Designing an antibody against 2-iminobutanoate/2-iminopropanoate deaminase

The site on this target, 2-iminobutanoate/2-iminopropanoate deaminase, mixes greasy side chains with amides and acids across helices and an adjoining loop. A binder has to cover the nonpolar parts while replacing the hydrogen bonds that polar groups lose when water is displaced. Nothing here comes from a binding experiment: all structures and outcomes are computed.

Target sequence: MFKVIQTNKVASPLGPYVQGSIFNNIMFISGQIGLNKKYNFLNKNITEETMFILNNINHILQEGEFKVNNIIKTTVYVTDIHDLKKINIAYENFFLNHNSKFPTRSCVQVVNLPYGANLEIEAIAMKNL

Starting antibody Fv: VH: EVQLVESGGGLVQPGGSLRLSCAASGFTISDYNMSWVRQAPGKGLEWVSVIVLRGSISYADSVKGRFTISRHNSKNTLYLQMNSLRAEDTAVYYCARLGNVDQVWGQGTTVTVSS VL: DIVMTQSPSFLSASVGDRVTITCRASQGIVNYLAWYQQKPGKAPKLLIYAADKLESGVPSRFSGSGSGTEFTLTISSLQPEDFATYYCQQSFDVYSITFGQGTKLEIK

Computed backbone of the complex, before any changes:
């Protein structure tokens, strides 16, 4: 069963993609950046930016009736790998706040992100059948 | 039913030691962040310490080096070992499961530090 | 540490009044903010979590709003059982949880 996920709690897509999609018990979540619904960028504190991005991922999860502890994989894209220590602090706090073990993760530095973002995170979640 | 029950409070002299216990029922203690929060008479709430679900620990500056949080997973019990007690440690001590969701508080146990 | 500052520290009100309590964080905490009610001799009781979500069993006259650094607890029509002390708490940093100093709500 294929289902598109869309919630008004997260900024509308800025291009030809959906916020999330579900096939059976697996959800794919598009990369989130630190833009709010008014398109103001949260870029002054990487720790707050990280938590905001992950909270948006949670809004998308909730719309599809998934929970944070269903996340099995994240991919973290940064423009400055030296931010990773601060990103890890917020990242850890997010999962602990939602009573979740950590998912598998890749982290890579990239040249640029959309709209000059410092950070983008995408996720894959899976429920038990 | 989810419950936290504290015990081990009492009267102790300055410089003394006391161990608080918190028995958990209805959930597995190691799946959650477990905290101690205290409240001095007539004062607000003060977070004391946490052991998070994966075992990492943190303390408030006011108790670092004197207090030790731990848990015994097979007994489903959280502990607070309090050493070098001071008059300002006088408070009701709450055991709490804290986080953004699914919070639980115990009823508290009273610690009085008086000469 | 993230400092949480409540306003006011004391509030006098009558049954039926609408009351508002504010909480400011020293840095952005997104929506990682809870509100508690505490009566003398009792443990704190959770009212609101995630800034604006009502805890199960809490009367709908309680509501929360805000995000970032500014948060508000509202009681729409005060009842006799609502006279208590109220605390906000951030969980943005689970390794250093902090509470506001409290707001005592008294009968006028």
């Amino acid at each position: 069963m294929f289902k598109v996920i869309q919630t008004n709690k997260v900024a509308s897509p800025l291009g030809p993609y959906v916020q999330g999609s579900i096939f059976n018990n697996i959800m794919f979540i598009s990369g989130q950046i630190g833009l709010n619904k008014k398109y103001n960028f949260l870029n002054k504190n990487i720790t707050e930016e990280t938590m905001f991005i992950l909270n948006n991922i949670n809004h998308i999860l909730q719309e599809g009736e998934f929970k944070v502890n269903n996340i099995i994989k994240t991919t973290v894209y940064v423009t400055d790998i030296h931010d990773l220590k601060k990103i890890n602090i917020a990242y850890e706090n997010f999962f602990l706040n939602h009573n979740s073990k950590f998912p598998t993760r890749s982290c890579v530095q990239v040249v640029n992100l959309p709209y000059g973002a410092n950070l983008e995170i995408e996720a894959i979640a899976m429920k038990n059948l | 039913e989810v419950q936290l029950v504290e015990s081990g409070g009492g009267l102790v002299q300055p410089g003394g030691s006391l161990r608080l216990s918190c028995a958990a029922s209805g959930f597995t203690i190691s799946d959650y962040n477990m905290s101690w929060v205290r409240q001095a008479p007539g004062k607000g709430l003060e977070w004391v310490s946490v052991i998070v679900l994966r075992g990492s620990i943190s303390y408030a500056d006011s108790v670092k080096g004197r207090f030790t949080i731990s848990r015994h997973n097979s007994k489903n019990t959280l502990y607070l070992q309090m050493n070098s007690l001071r008059a300002e440690d006088t408070a009701v001590y709450y055991c709490a499961r804290l986080g953004n969701v699914d919070q639980v508080w115990g009823q508290g146990t009273t610690v009085t530090v008086s000469s | 540490d993230i400092v949480m500052t409540q306003s006011p520290s004391f509030l006098s009100a009558s049954v039926g009044d609408r009351v508002t309590i504010t909480c400011r964080a020293s840095q952005g905490i997104v929506n990682y903010l809870a509100w508690y009610q505490q009566k003398p001799g009792k443990a704190p009781k959770l009212l609101i979590y995630a800034a604006d979500k009502l805890e199960s069993g809490v009367p709908s006259r309680f509501s929360g709003s805000g995000s970032g650094t500014e948060f508000t607890l509202t009681i729409s029509s005060l009842q006799p059982e609502d006279f208590a002390t109220y605390y906000c708490q951030q969980s943005f940093d689970v390794y250093s949880i902090t509470f506001g100093q409290g707001t005592k709500l008294e009968i006028k």

Numbering is sequential along each chain. Binder residues and mutations carry VH or VL, and unprefixed residues belong to the target. Initially, VH reaches L96, N97 and the loop beyond, while VL lies against the helices around M51, N55 and N97.

The first candidate combines VH M34L and VH V52T, and it ranks higher than the start. VH position 34, in CDR-H1, has no persistent target contact before or after. In CDR-H2, threonine rests against L96 as valine did, with a similar shape but an added hydroxyl. VL loses some packing against N55 and H98, so the contacts do not explain the gain. Both mutations enter the running best.

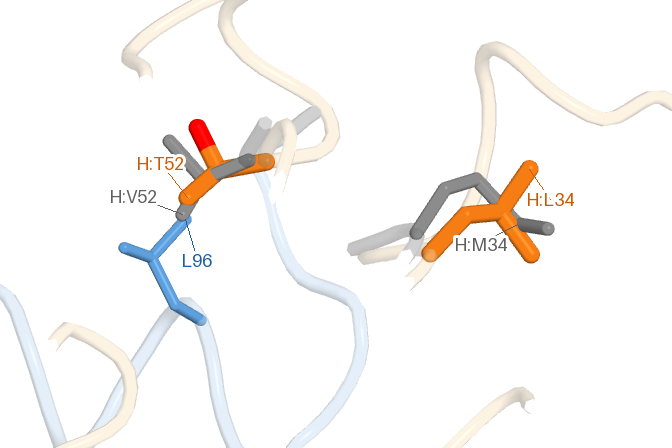
VH V52T and VH M34L are shown with L96, with old side chains gray, new ones orange and target residues blue. These views use one predicted model apiece and draw its polar contacts as dashes; the discussion ignores those that don't recur across predictions.

VH L53M leaves the ranking essentially unchanged. Methionine covers L96, N99 and S100 just as leucine does, suggesting that either nonpolar chain suits this CDR-H2 position. The running best keeps leucine.

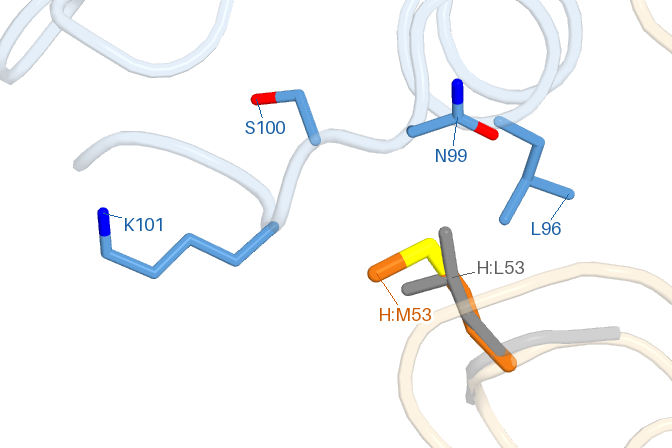
VH L53M is shown with L96, N99, S100 and K101.

Together, VH G99A, VL V30G and VL Y32R give a far poorer predicted binder, with no reliable placement on the target. The CDR-H3 glycine only grazes N97, but in CDR-L1, VL V30 covers M51 and F52, while VL Y32 lies against M51 and N97 and hydrogen-bonds to N55 and H98. Removing both the valine side chain and the ring plausibly strips the helices of nonpolar cover, though the mutations are not separated here.

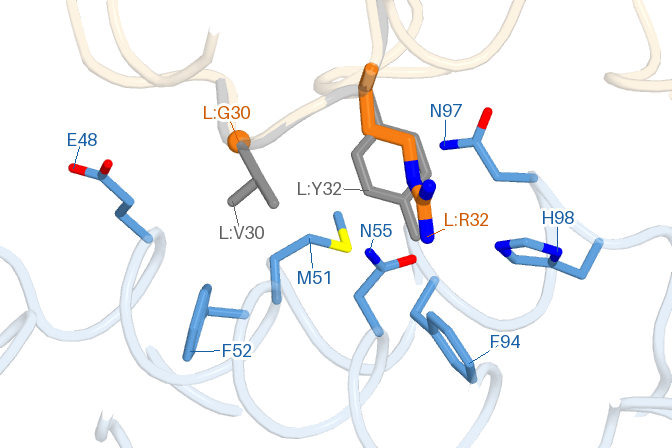
VL Y32R and VL V30G are overlaid on the earlier pose, near M51, F52, N55, N97 and H98.

With VH Y32K, the candidate ranks about level with the running best. Lysine leans on N99 as the CDR-H1 tyrosine did, and some extra VL packing brings no clear benefit. This contact apparently does not need a ring. The mutation is not kept.

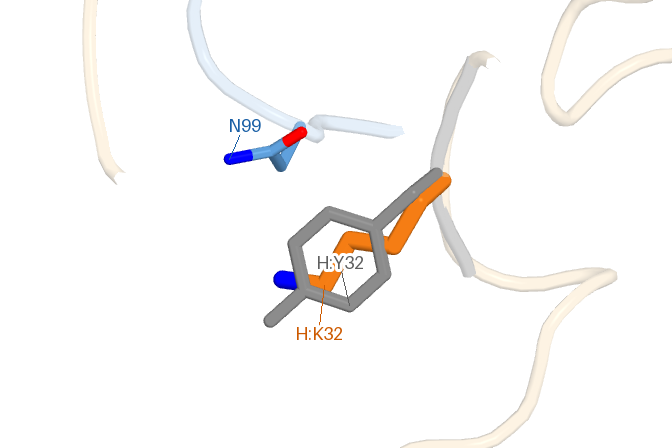
VH Y32K is shown beside N99.

VL G28N ranks far lower. Where the CDR-L1 glycine scarcely meets E48, asparagine packs against it and forms a hydrogen bond, and VH D102 gains a bond to N99. However, VL V30 leaves F52, and VL Y32 loses its bonds to N55 and H98. Glycine may allow a loop shape that seats these neighbours, in which case the new contact costs more than it brings.

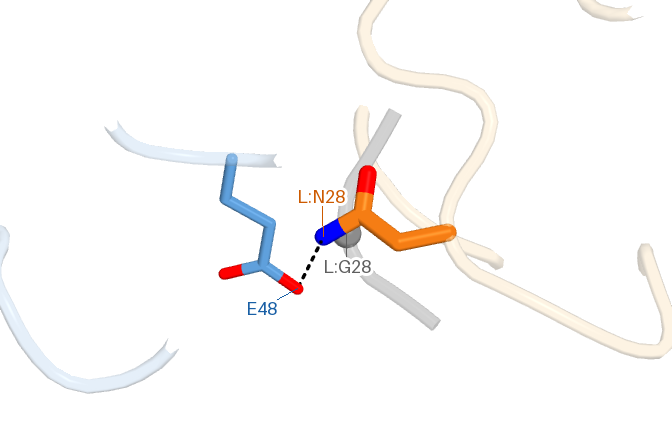
VL G28N is shown beside E48.

Pairing VH S56D with VH N100D yields a poorer predicted binder. The CDR-H2 serine has no lasting contact, whereas aspartate brings a negative charge close to E92. In CDR-H3, asparagine packs against N97 and bonds to it through its backbone; aspartate gives this up and rests on H98. VH L53 also slips off L96. Charge repulsion and the lost hold on N97 could each contribute.

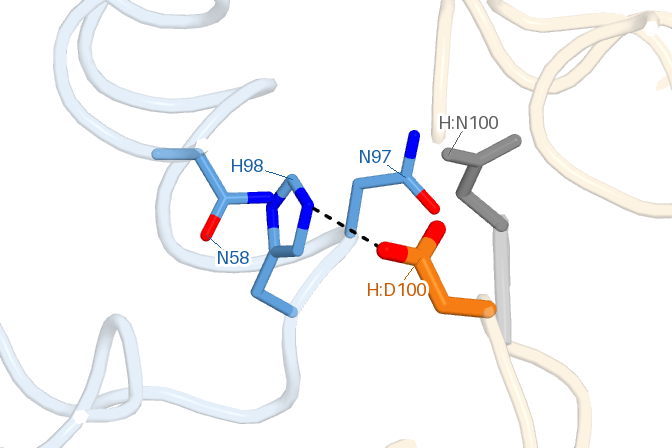
VH N100D is shown with N58, N97 and H98.

On its own, VL Y32A ranks far lower, and no dependable pose emerges. A methyl group can neither replace the ring against M51 and N97 nor bond to N55 and H98. This single change shows how heavily the modelled interface relies on that tyrosine.

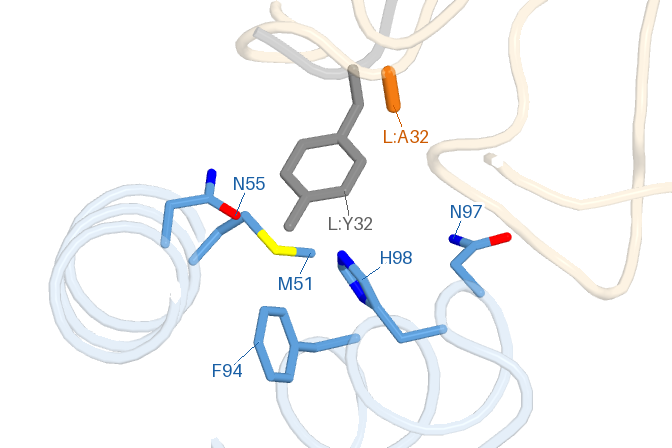
VL Y32A is shown with M51, N55, N97 and H98.

VL G28D with VL Y32L is a much poorer predicted binder, again without a trustworthy pose. Leucine offers nonpolar bulk but no hydroxyl for N55 or H98, and aspartate would put an acid near E48. Both positions have already proved sensitive alone, so either mutation could be responsible.

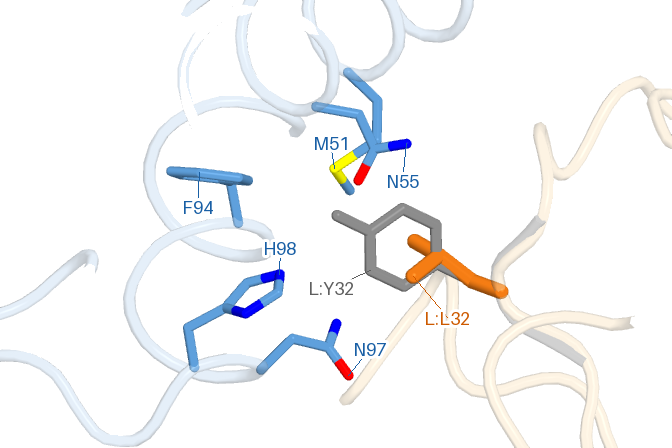
VL Y32L is overlaid on the earlier pose, near M51, N55, N97 and H98.

VH N100Y ranks higher and becomes the running best. Tyrosine preserves asparagine's backbone hydrogen bonds and packing with N97, and extends the packing to H98. VL V30 and VL Y32 also settle against N55, and VL V94 against N97. Because the bonds come from the main chain, the side chain seems free to add surface, provided the loop stays in place. The aspartate candidate also reached H98, but lost the hold on N97.

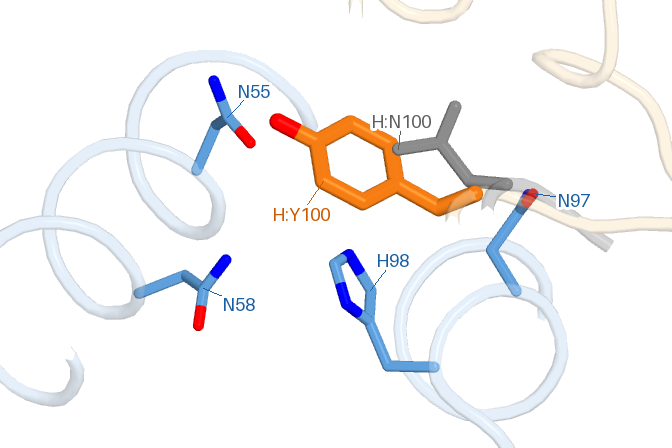
VH N100Y is shown with N55, N58, N97 and H98.

A candidate carrying VH R54I, VL I29N and VL S91N ranks lower. In CDR-H2, isoleucine keeps arginine's contacts with L96 and F102 and adds K101. VL N29 sits against E48, which its predecessor only brushed, and VL N91 in CDR-L3 bonds to N97 as serine did. Meanwhile VL V30 leaves F52 and N55, and VH Y100 loses a backbone bond to N97. A disturbed CDR-L1 is one plausible cause, but no mutation can be singled out.

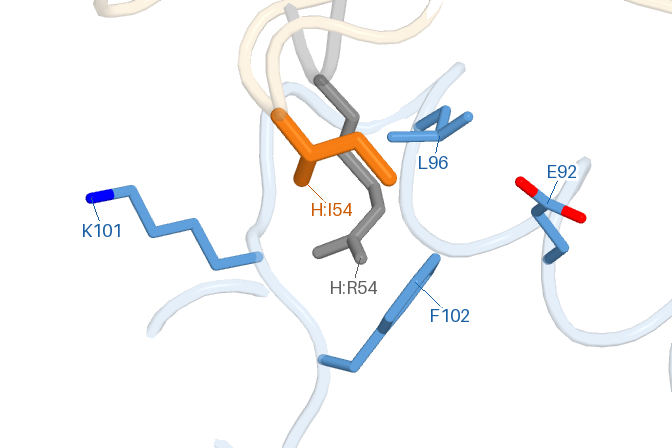
VH R54I is shown with E92, L96, K101 and F102.

VH R54V, VH G99N and VH Q103H together make a better predicted binder. Valine keeps L96 and F102 and adds K101, removing a positive charge from beside that lysine. Isoleucine made the same contacts in a lower-ranking candidate, so they do not guarantee a gain. Where glycine hardly reached N97, VH N99 packs against it and hydrogen-bonds to the backbones of L96 and N97, as well as to the target's N99. An amide suits the exposed backbone groups at a helix end. VH position 103 stays off the target, while VH L53 gains K101 and VH D102 bonds to N99. Credit cannot be divided, and all three mutations join the running best.

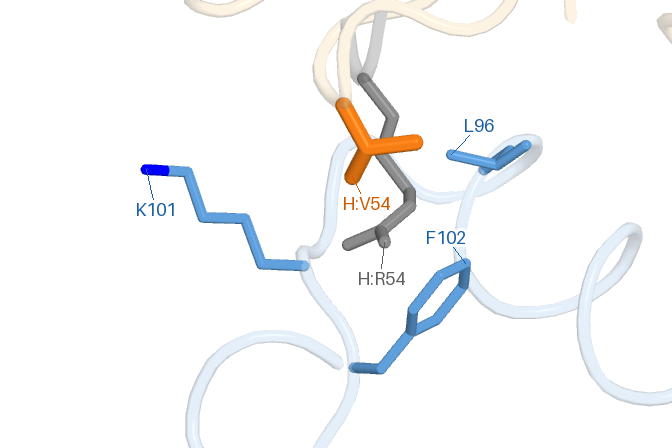
VH R54V is shown with L96, K101 and F102.

The combination of VH N99S and VL G28N ranks lower. The shorter serine still packs against N97 and bonds to its backbone, but loses the bonds to L96 and N99. VL N28 again bonds to E48, while VL V30 comes away from M51 and F52. Since VL G28N was harmful alone, the cost of serine remains uncertain.

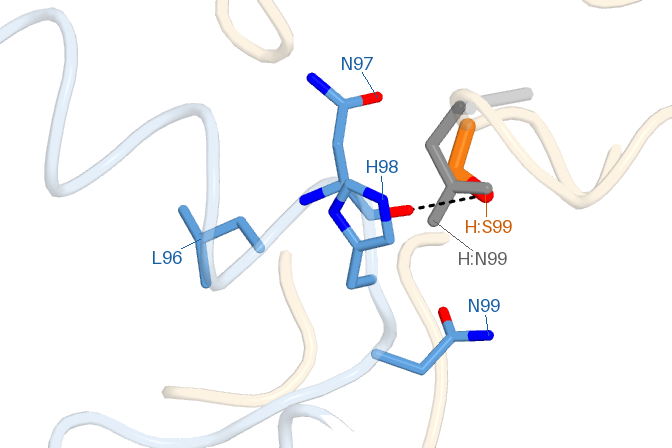
VH N99S is shown with L96, N97, H98 and N99.

VH T52E, VH L53Y and VL N31H send the candidate far lower in rank, leaving no credible pose. Glutamate puts a charge where threonine meets nonpolar L96, and tyrosine may crowd the space leucine fills against L96 and N99 through K101. Histidine replaces a CDR-L1 asparagine that bonds to N55 in the running best. Any of these could be at fault.

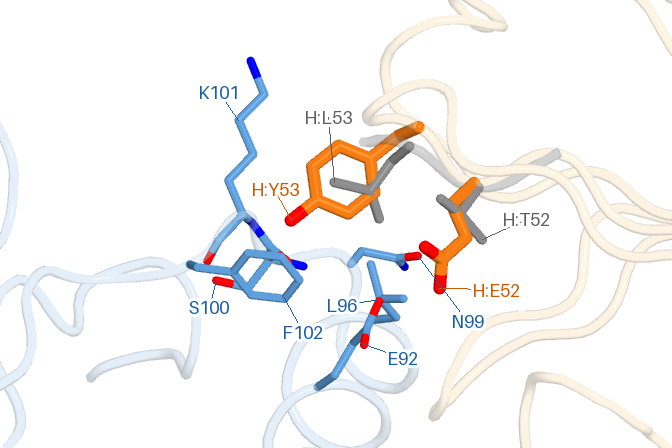
VH L53Y and VH T52E are overlaid on the earlier pose, near E92, L96 and N99 through F102.

With VH N99L and VL G28S, the design is a far poorer predicted binder. Leucine is close to asparagine in size, but its side chain cannot hydrogen-bond, and it makes only glancing contact with L96, N97 and N99. VH Y100 loses its backbone pairing with N97. Serine packs against E48, while VL V30 leaves F52 and VL N31 loses N55. Both loops appear unsettled, so the blame may be shared.

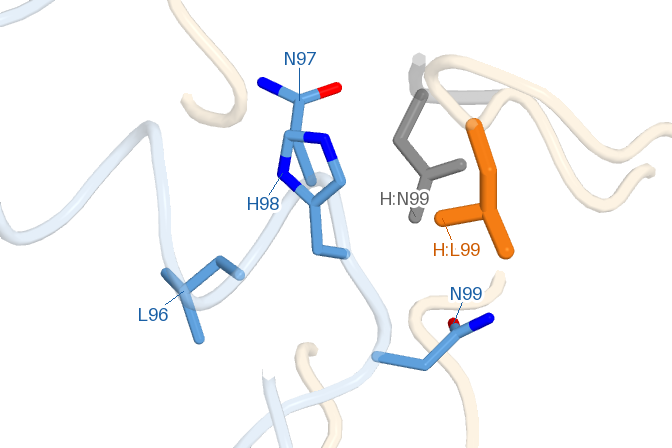
VH N99L is shown with L96, N97, H98 and N99.

VL G28V, VL S91G and VL F92E rank far lower as a set. Valine presses against E48. Glycine retains the backbone bond to N97 but lacks serine's side-chain bond. In CDR-L3, glutamate keeps phenylalanine's contact with M51 but loses E48, perhaps through repulsion. VH N99 and VH Y100 also lose bonds around L96 and N97, suggesting that trouble in VL spreads across the interface.

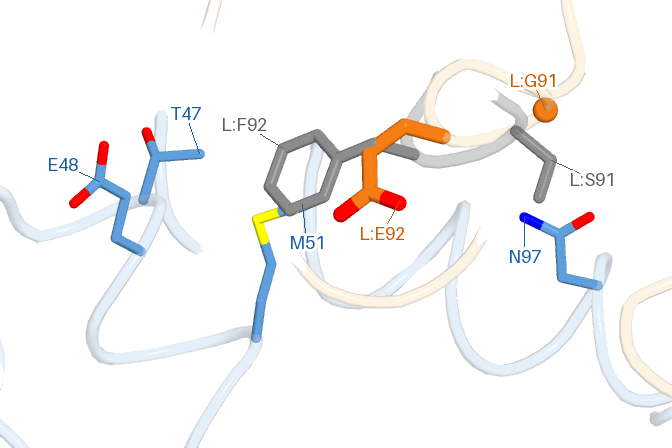
VL F92E and VL S91G are shown with T47, E48, M51 and N97.

The overall best carries VH M34L, V52T, R54V, G99N, N100Y and Q103H, with VL unchanged. It ranks far higher than the start, and its interface is predicted with confidence.

Final sequence: VH: EVQLVESGGGLVQPGGSLRLSCAASGFTISDYNLSWVRQAPGKGLEWVSVITLVGSISYADSVKGRFTISRHNSKNTLYLQMNSLRAEDTAVYYCARLNYVDHVWGQGTTVTVSS VL: DIVMTQSPSFLSASVGDRVTITCRASQGIVNYLAWYQQKPGKAPKLLIYAADKLESGVPSRFSGSGSGTEFTLTISSLQPEDFATYYCQQSFDVYSITFGQGTKLEIK

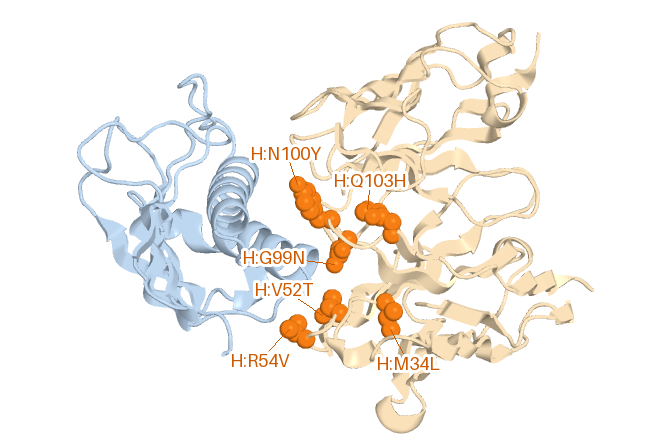
The final complex shows the target in pale blue, the binder in pale orange and side chains changed from the start as orange spheres.

The predictions favor a binder that surrounds L96 and N97 with both packing and hydrogen bonds. In CDR-H3, that means an amide at VH 99 and a tyrosine at VH 100 that covers H98 while its backbone holds N97. VH N33, VL S91 and VL V94 add bonds around this helix end, and VL Y95 bonds to E92. Modest, uncharged side chains at VH 52 to 54 cover L96 and the following loop. VH 53 accepts methionine, and VH 32 accepts lysine.

On the VL side, the predictions favor tyrosine at 32, whose ring and hydroxyl serve M51, N55, N97 and H98. It is flanked by asparagine at 31 for N55, nonpolar residues at 30 and 92 for M51, and glycine at 28. They argue against shrinking VL Y32 or replacing VL G28 and, less directly, against adding acids near E48 or E92 or removing the amide from VH 99. A new contact deserves caution whenever established ones are lost with it.